Q: What surface does this nanobody cover on its target, a DUF3806 domain-containing protein from Propionibacteriaceae?

The target sequence: MSEDFHTFDHPEANPPLIEPLDEEGREFLAEALEVAVALRLPEGMAELSQLFNDRREQWFAMGEDERPDPNDFITAVSVLVGQRLAQTLGVDWVIYTDDEGTDLALQVPADRLHEAQNLYIFPLDGIASRWPQDGDGDVLAYYEGVTRYVREQLK

The starting nanobody: QVQLQESGGGLEQAGDSLRLSCAASGLTSSKYPMGWFRQAPGKEREFVAYINERIQTTYYTNSVKGRFTISRDNAKNTVYLQMNSLKPEDTAVYYCARASPSLTSSSERYYAYWGQGTQVTVSS

Predicted starting complex, target first:
Amino acid sequence: MSEDFHTFDHPEANPPLIEPLDEEGREFLAEALEVAVALRLPEGMAELSQLFNDRREQWFAMGEDERPDPNDFITAVSVLVGQRLAQTLGVDWVIYTDDEGTDLALQVPADRLHEAQNLYIFPLDGIASRWPQDGDGDVLAYYEGVTRYVREQLK
Amino acid sequence: QVQLQESGGGLEQAGDSLRLSCAASGLTSSKYPMGWFRQAPGKEREFVAYINERIQTTYYTNSVKGRFTISRDNAKNTVYLQMNSLKPEDTAVYYCARASPSLTSSSERYYAYWGQGTQVTVSS
Repeated sequence: MSEDFHTFDHPEANPPLIEPLDEEGREFLAEALEVAVALRLPEGMAELSQLFNDRREQWFAMGEDERPDPNDFITAVSVLVGQRLAQTLGVDWVIYTDDEGTDLALQVPADRLHEAQNLYIFPLDGIASRWPQDGDGDVLAYYEGVTRYVREQLK
Repeated sequence: QVQLQESGGGLEQAGDSLRLSCAASGLTSSKYPMGWFRQAPGKEREFVAYINERIQTTYYTNSVKGRFTISRDNAKNTVYLQMNSLKPEDTAVYYCARASPSLTSSSERYYAYWGQGTQVTVSS
């Protein structure tokens, strides 16, 4: 978990700009969830993790000219995992902007935490980073690891 | 903040090649996909190509596949579009864009940062 610094706030960085989810962000999440339904992605995290890794291995086994664009699939998995994290942890999506750019994040408010700073989770980057050949393809470990880490930080 | 500047546009003849460059300024990371879009007069802006090194993917719209190549030089913070076998229908203003967050898509709505564009004109 600590190895994936893209999933949590980094205390030595400049403070981020945090904004509420806007209309475009809400539409993005809704469309990704519609894609998840259209692709019949499983509701259980273990089954989703197996499907993600199976599709990932199949995709890398294809010749480069035969590979379809994986983006809609990866995005749909990312948003499903993020929504499940939001439900499990009782947190909301925000727009997170720092020196590297803008991302969608889940915010764990500081008043629920031992530390005096908000904690941020980045499911889109977290899932995308597990797709490359040197990634582990393990969506379930990501979900369980984030959940465990956040729960350990709660008051 | 992230600023993008396209260059390399010009007047070419059909069958020629041209390389566009997109220089990024400010702090950027290779984790964010980069894309090229184009807009012909009187038409909607359309997707051309993207590169996403995080998921090891490049993708092209059908009309340019096999002719155009997108590439990225992270040391120079620059993205290129190599355009071979140019056709008059490639005439457009070409825009460089960076996705935000770590998304990749042919839809322009996933791109938060845009350059000002460079004109490519291909005569028959």

A: It covers helices, loops and a stretch of strand. CDR1 meets the target's loop at D99 and E100, CDR2 spans the regions around D69 and W131, and CDR3 reaches F28, D103 and L124. Numbering is sequential along each chain rather than by an antibody scheme. Every structure and outcome here is computed, and none is measured.

Q: In CDR3, S100 hydrogen-bonds to the backbone of target T102. How does S100->H look for predicted binding?

A: Poor; it deteriorates. The mutant has no reliable pose, so the cause is uncertain.

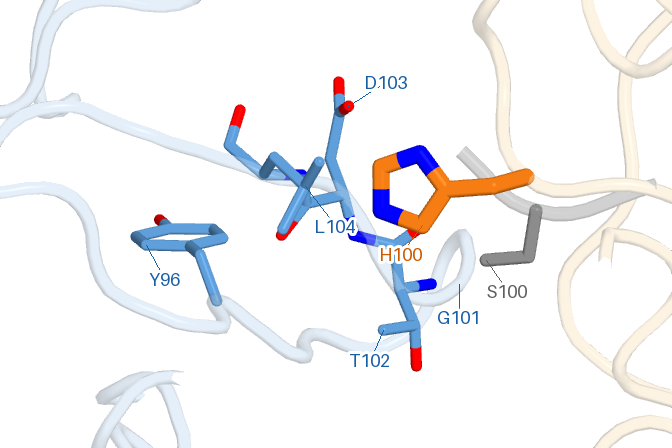
S100->H overlaid on the earlier pose near target G101, T102 and D103, with the old side chain gray, the new one orange and target residues blue. Dashes in these pictures mark polar contacts in a single prediction; a bond that most other predictions lack is treated as absent in the text.

Q: Q56 in CDR2 rests against target P132. Where does Q56->I stand relative to the running best?

A: Behind it in predicted binding. The model cannot place this mutant confidently, leaving no contacts to interpret.

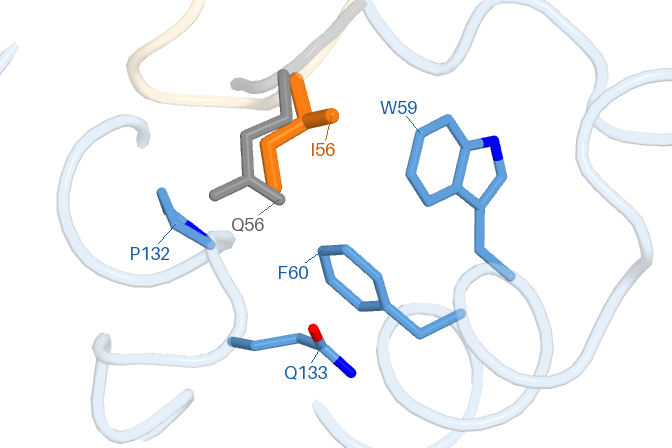
Q56->I with target W59, F60, P132 and Q133.

Q: K31 in CDR1 forms a salt bridge with target E100. Is K31->L a gain, a loss or neutral?

A: A predicted loss. The pose is uncertain, but leucine cannot form a salt bridge, which may be the cost.

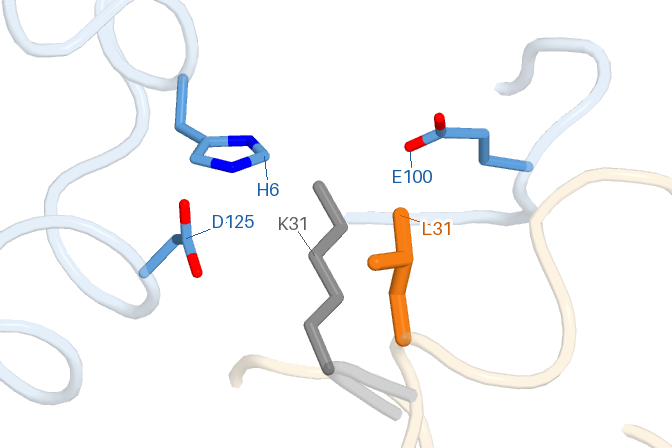
K31->L overlaid on the earlier pose near target E100 and D125.

Q: Y113 in CDR3 only grazes target G101 and T102. What does Y113->V do to affinity?

A: It is predicted to reduce it, with no dependable pose. Such light contact does not explain the drop, and the starting design remains the running best.

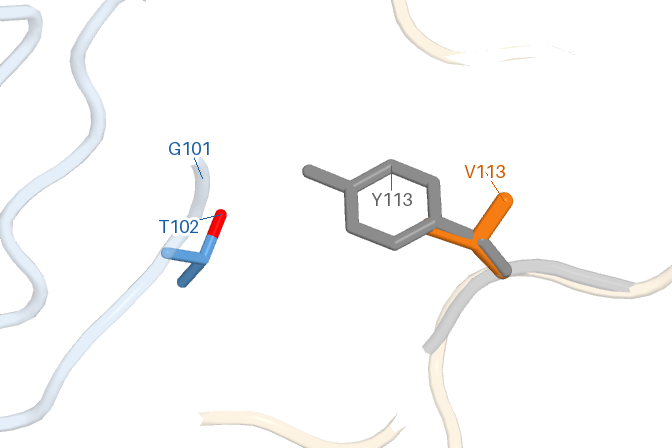
Y113->V overlaid on the earlier pose near target G101 and T102.

Q: P101 in CDR3 sits against target D103 and L124. How does P101->F look?

A: Very promising: predicted binding improves greatly. The ring lies among target E24, G25, F28, I95, T102, D103 and L104, probably filling a partly hydrophobic pocket between helix and strand that proline cannot. Nearby, binder S100 and S102 gain hydrogen bonds to target E24 and D103, though binder R98 loses its bond to the target backbone. This mutant becomes the running best.

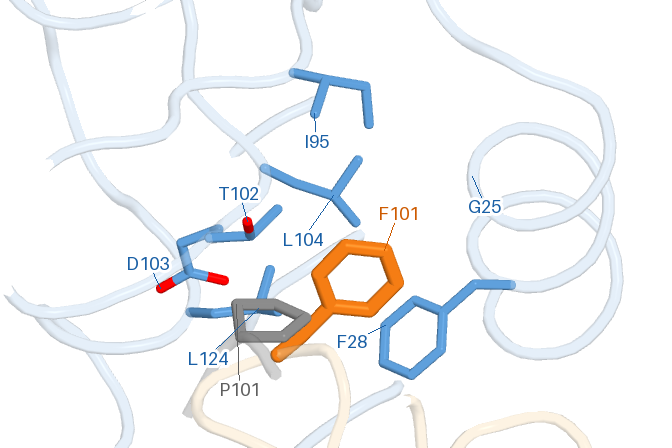
P101->F with target G25, F28, I95, D103 and L104.

Q: T57 in CDR2 touches target P70. Where does T57->R stand?

A: Far behind the running best in the predictions. Arginine keeps P70, reaches target W59 and hydrogen-bonds to the backbone of target R67 and P68, while binder R54 loses target S129. The added contacts do not explain the drop, though a long cation may sit badly near target R67.

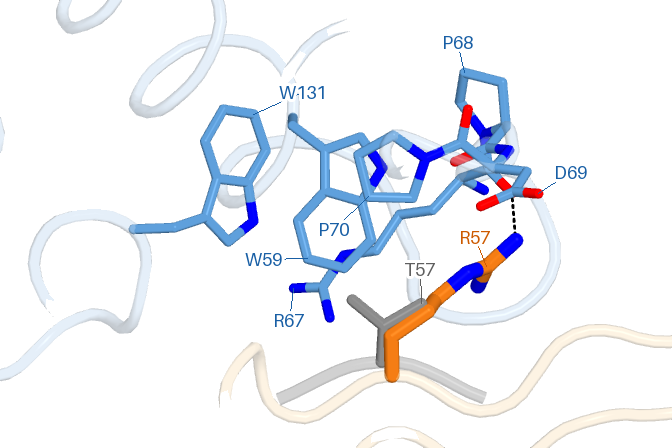
T57->R with target W59, R67, P68 and P70.

Q: Starting from that same threonine against target P70, is T57->I a gain, a loss or neutral?

A: A computed loss. Isoleucine adds contact with target W59 and W131, but binder R54 again loses target S129, and binder T104 loses its backbone hydrogen bond to target N71. Both larger residues disturb other contacts, suggesting that a small polar side chain fits best.

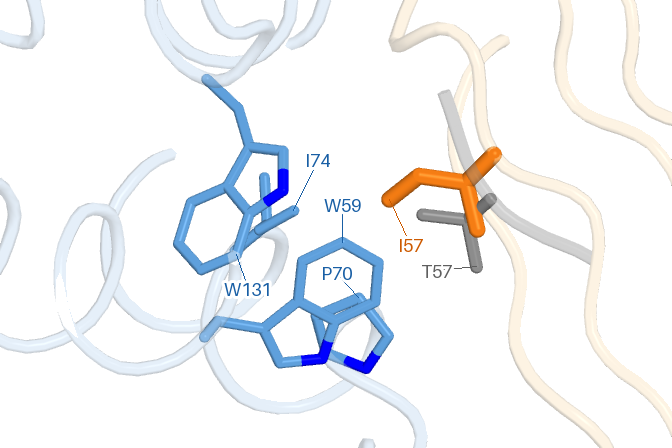
T57->I with target W59, P70, I74 and W131.

Q: I55 in CDR2 nestles against target I74, A128 and W131. What does I55->W do to affinity?

A: It sharply reduces the predicted affinity. Tryptophan lies against target D125, A128 and S129, giving up I74 and W131. It is probably too bulky for the hydrophobic niche that isoleucine occupies.

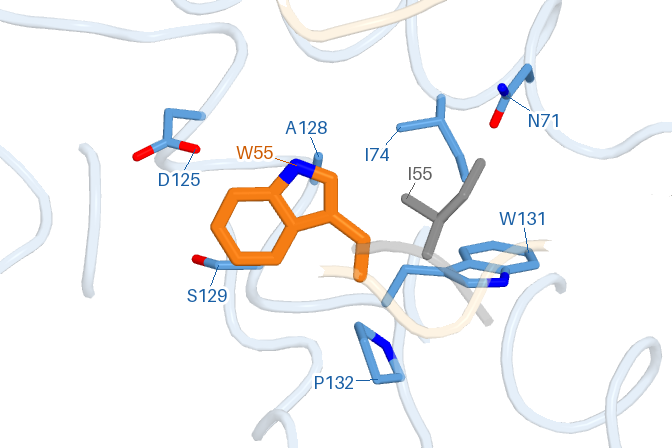
I55->W with target I74, D125, A128, S129 and W131.

Q: And how does I55->K look at that same hydrophobic spot?

A: Very poor; modelled binding deteriorates steeply. Lysine forms a salt bridge with target D125, but the pose shifts, and binder Y32 and Y50 lose hydrogen bonds. Like tryptophan, it abandons target I74 and W131, and a new charge pair apparently cannot replace that packing.

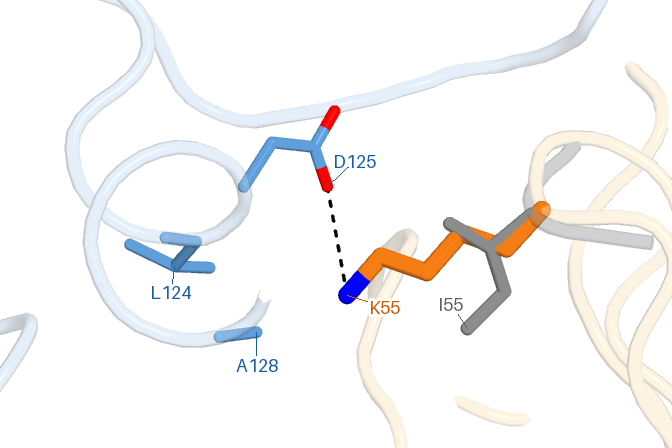
I55->K with target L124, D125 and A128, the old binder overlaid on the new pose.

Q: With F101 in place, binder Q56 touches target P132 and hydrogen-bonds to the backbone of target Q133. Where does Q56->I stand now?

A: Behind the running best in predicted binding. Isoleucine keeps P132 but cannot make the hydrogen bond, and the bonding around target N71 rearranges. It fares worse in both backgrounds, so the glutamine's amide may be useful.

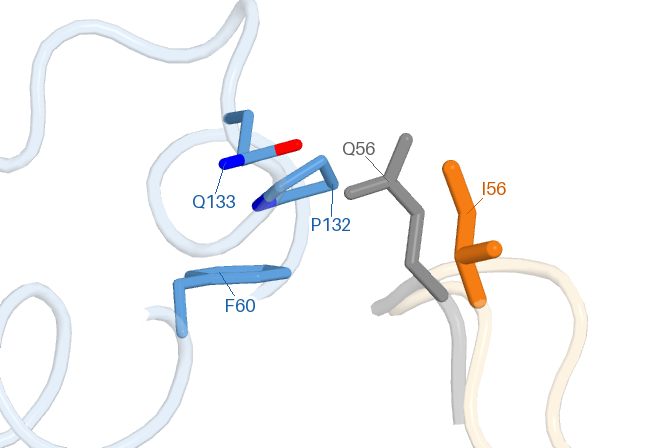
Q56->I with target F60, P132 and Q133.

Q: Binder F101 occupies the pocket around target F28, I95 and L104. Is F101->H a gain, a loss or neutral?

A: A large predicted loss. Histidine keeps F28 and L104 and hydrogen-bonds to target E24, while binder S100 loses its own bond there. The ring no longer touches target G25, I95, T102 or D103. Taken with proline, this suggests that the pocket needs both size and hydrophobicity.

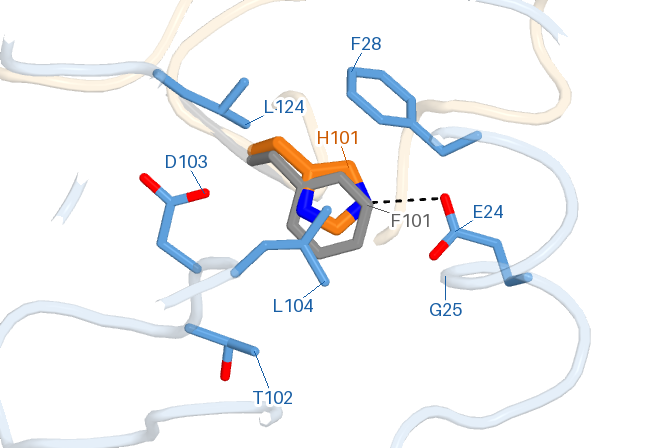
F101->H with target E24, G25, F28 and L104.

Q: Y59 in CDR2 lies against target P68 and D69. What does Y59->R do to affinity?

A: It raises the predicted affinity. Arginine stays against D69, and binder S102 gains a hydrogen bond to the backbone of target D125. No salt bridge appears in this mutant, but positive charge beside an acidic loop is a plausible benefit. Y59->R joins P101->F in the running best.

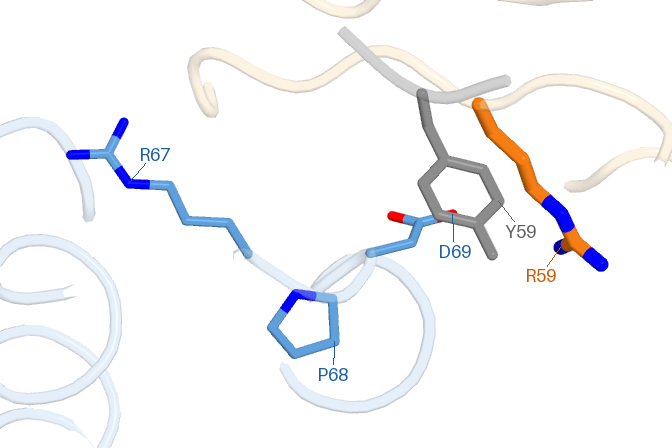
Y59->R with target R67, P68 and D69.

Q: T104 in CDR3 hydrogen-bonds through its backbone to target N71. How does T104->V look?

A: Poor; computed binding deteriorates. Valine merely brushes target F28 and N71, the bond disappears, and binder Y50 also loses contact with N71. Since the two side chains are similar in shape, threonine's hydroxyl may help position the backbone.

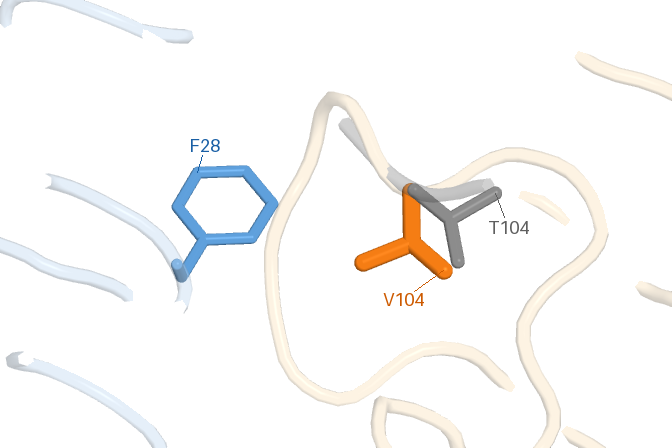
T104->V with target F28.

Q: Y110 in CDR3 lies along target E24, F28 and E31, hydrogen-bonding to E31. Where does Y110->W stand?

A: The predictions put it behind the running best. Tryptophan keeps those contacts and adds target E27, but binder S102 loses its bond to the backbone of target D125. The larger ring may nudge CDR3, although the local contacts show no clear fault.

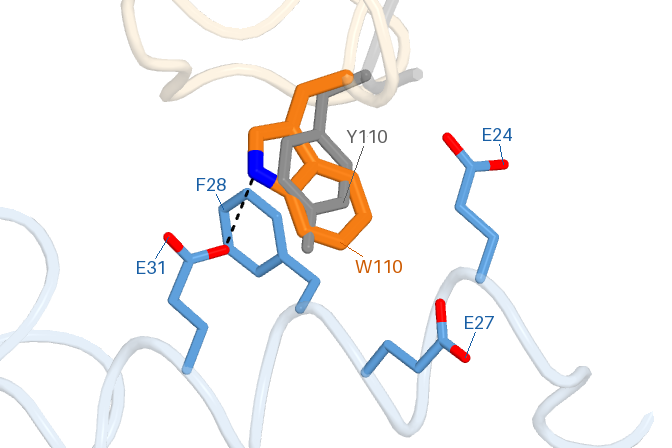
Y110->W with target E24, E27, F28 and E31.

Q: Binder S100 now hydrogen-bonds to target E24. Is S100->R a gain, a loss or neutral?

A: A large predicted gain. Arginine forms salt bridges with target D22 and E24 and leans on target T102, while binder R59 now pairs with target D72. Reach and positive charge likely suit this acidic patch. Histidine is shorter and mostly neutral, but its result comes from the P101 background, so the comparison is imperfect. S100->R is carried forward.

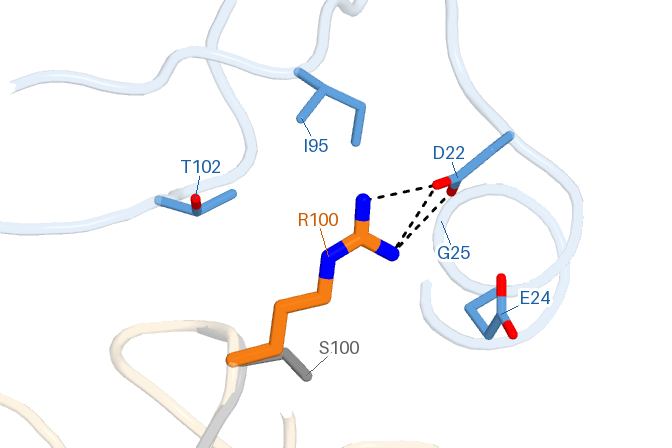
S100->R with target D22, E24 and T102.

Q: Y50 in CDR2 hydrogen-bonds to target D69 and rests on target N71. What does Y50->H do to affinity?

A: It is expected to reduce it. Histidine keeps only faint contact with N71, and both it and binder T57 lose their bonds to D69. The shorter side chain probably cannot span the gap as tyrosine does.

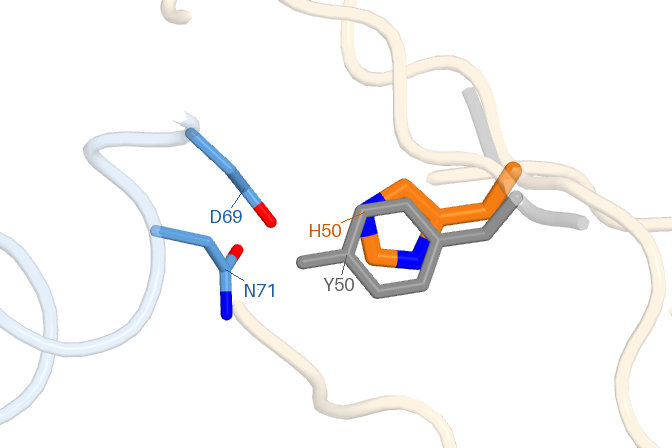
Y50->H with target D69 and N71.

Q: S102 in CDR3 hydrogen-bonds to target D103 through both side chain and backbone. How does S102->G look?

A: Poor; predicted binding deteriorates. Glycine hardly meets D103, and binder L27, S29 and R98 lose contacts with the target's loop at D99 and E100. Removing the hydroxyl and adding flexibility probably loosens an anchor point.

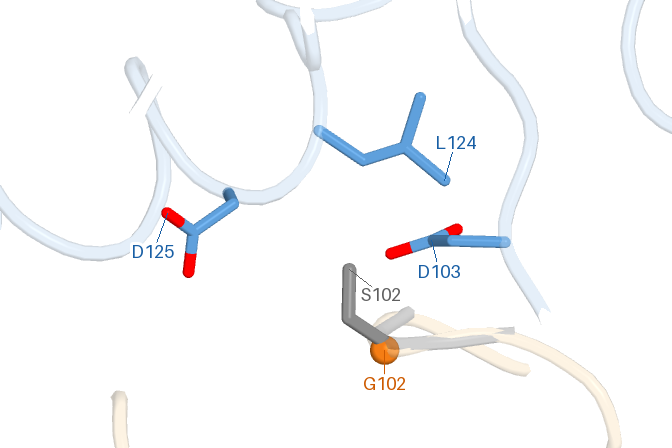
S102->G with target D103, L124 and D125.

Q: Which design comes out best overall?

A: The one carrying Y59->R + S100->R + P101->F. It has a confidently modelled interface and is predicted to bind far better than the start.

Its sequence: QVQLQESGGGLEQAGDSLRLSCAASGLTSSKYPMGWFRQAPGKEREFVAYINERIQTTRYTNSVKGRFTISRDNAKNTVYLQMNSLKPEDTAVYYCARARFSLTSSSERYYAYWGQGTQVTVSS

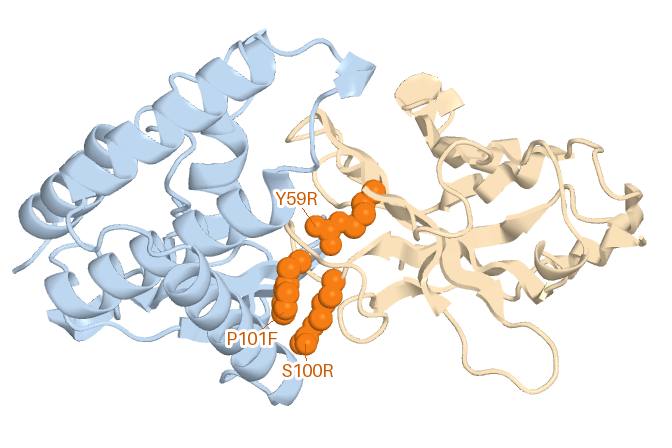
The whole final complex, with the target pale blue, the binder pale orange and the side chains that differ from the start as orange spheres.

Q: What does this target want from a binder?

A: The predictions favor hydrophobic anchors surrounded by well-placed positive charge. The anchors are a phenylalanine at binder position 101, in the pocket around target F28, I95 and L104, and a compact aliphatic residue at 55, against target I74 and W131. Arginine suits position 100, facing target D22 and E24, and position 59, facing target D69 and D72, while lysine at 31 pairs with target E100.

They also favor keeping the binder's hydrogen bonds: Y50 and T57 to target D69, S102 to target D103, T104 to target N71, and Y110 to target E31. They disfavor polar or charged residues at the anchors, extra bulk at 55, 57 or 110, and nonpolar replacements for K31, Q56 or T104. Even on this acidic surface, positive charge fares badly at 55 and 57, so it appears to help only where it meets acidic side chains without displacing good packing.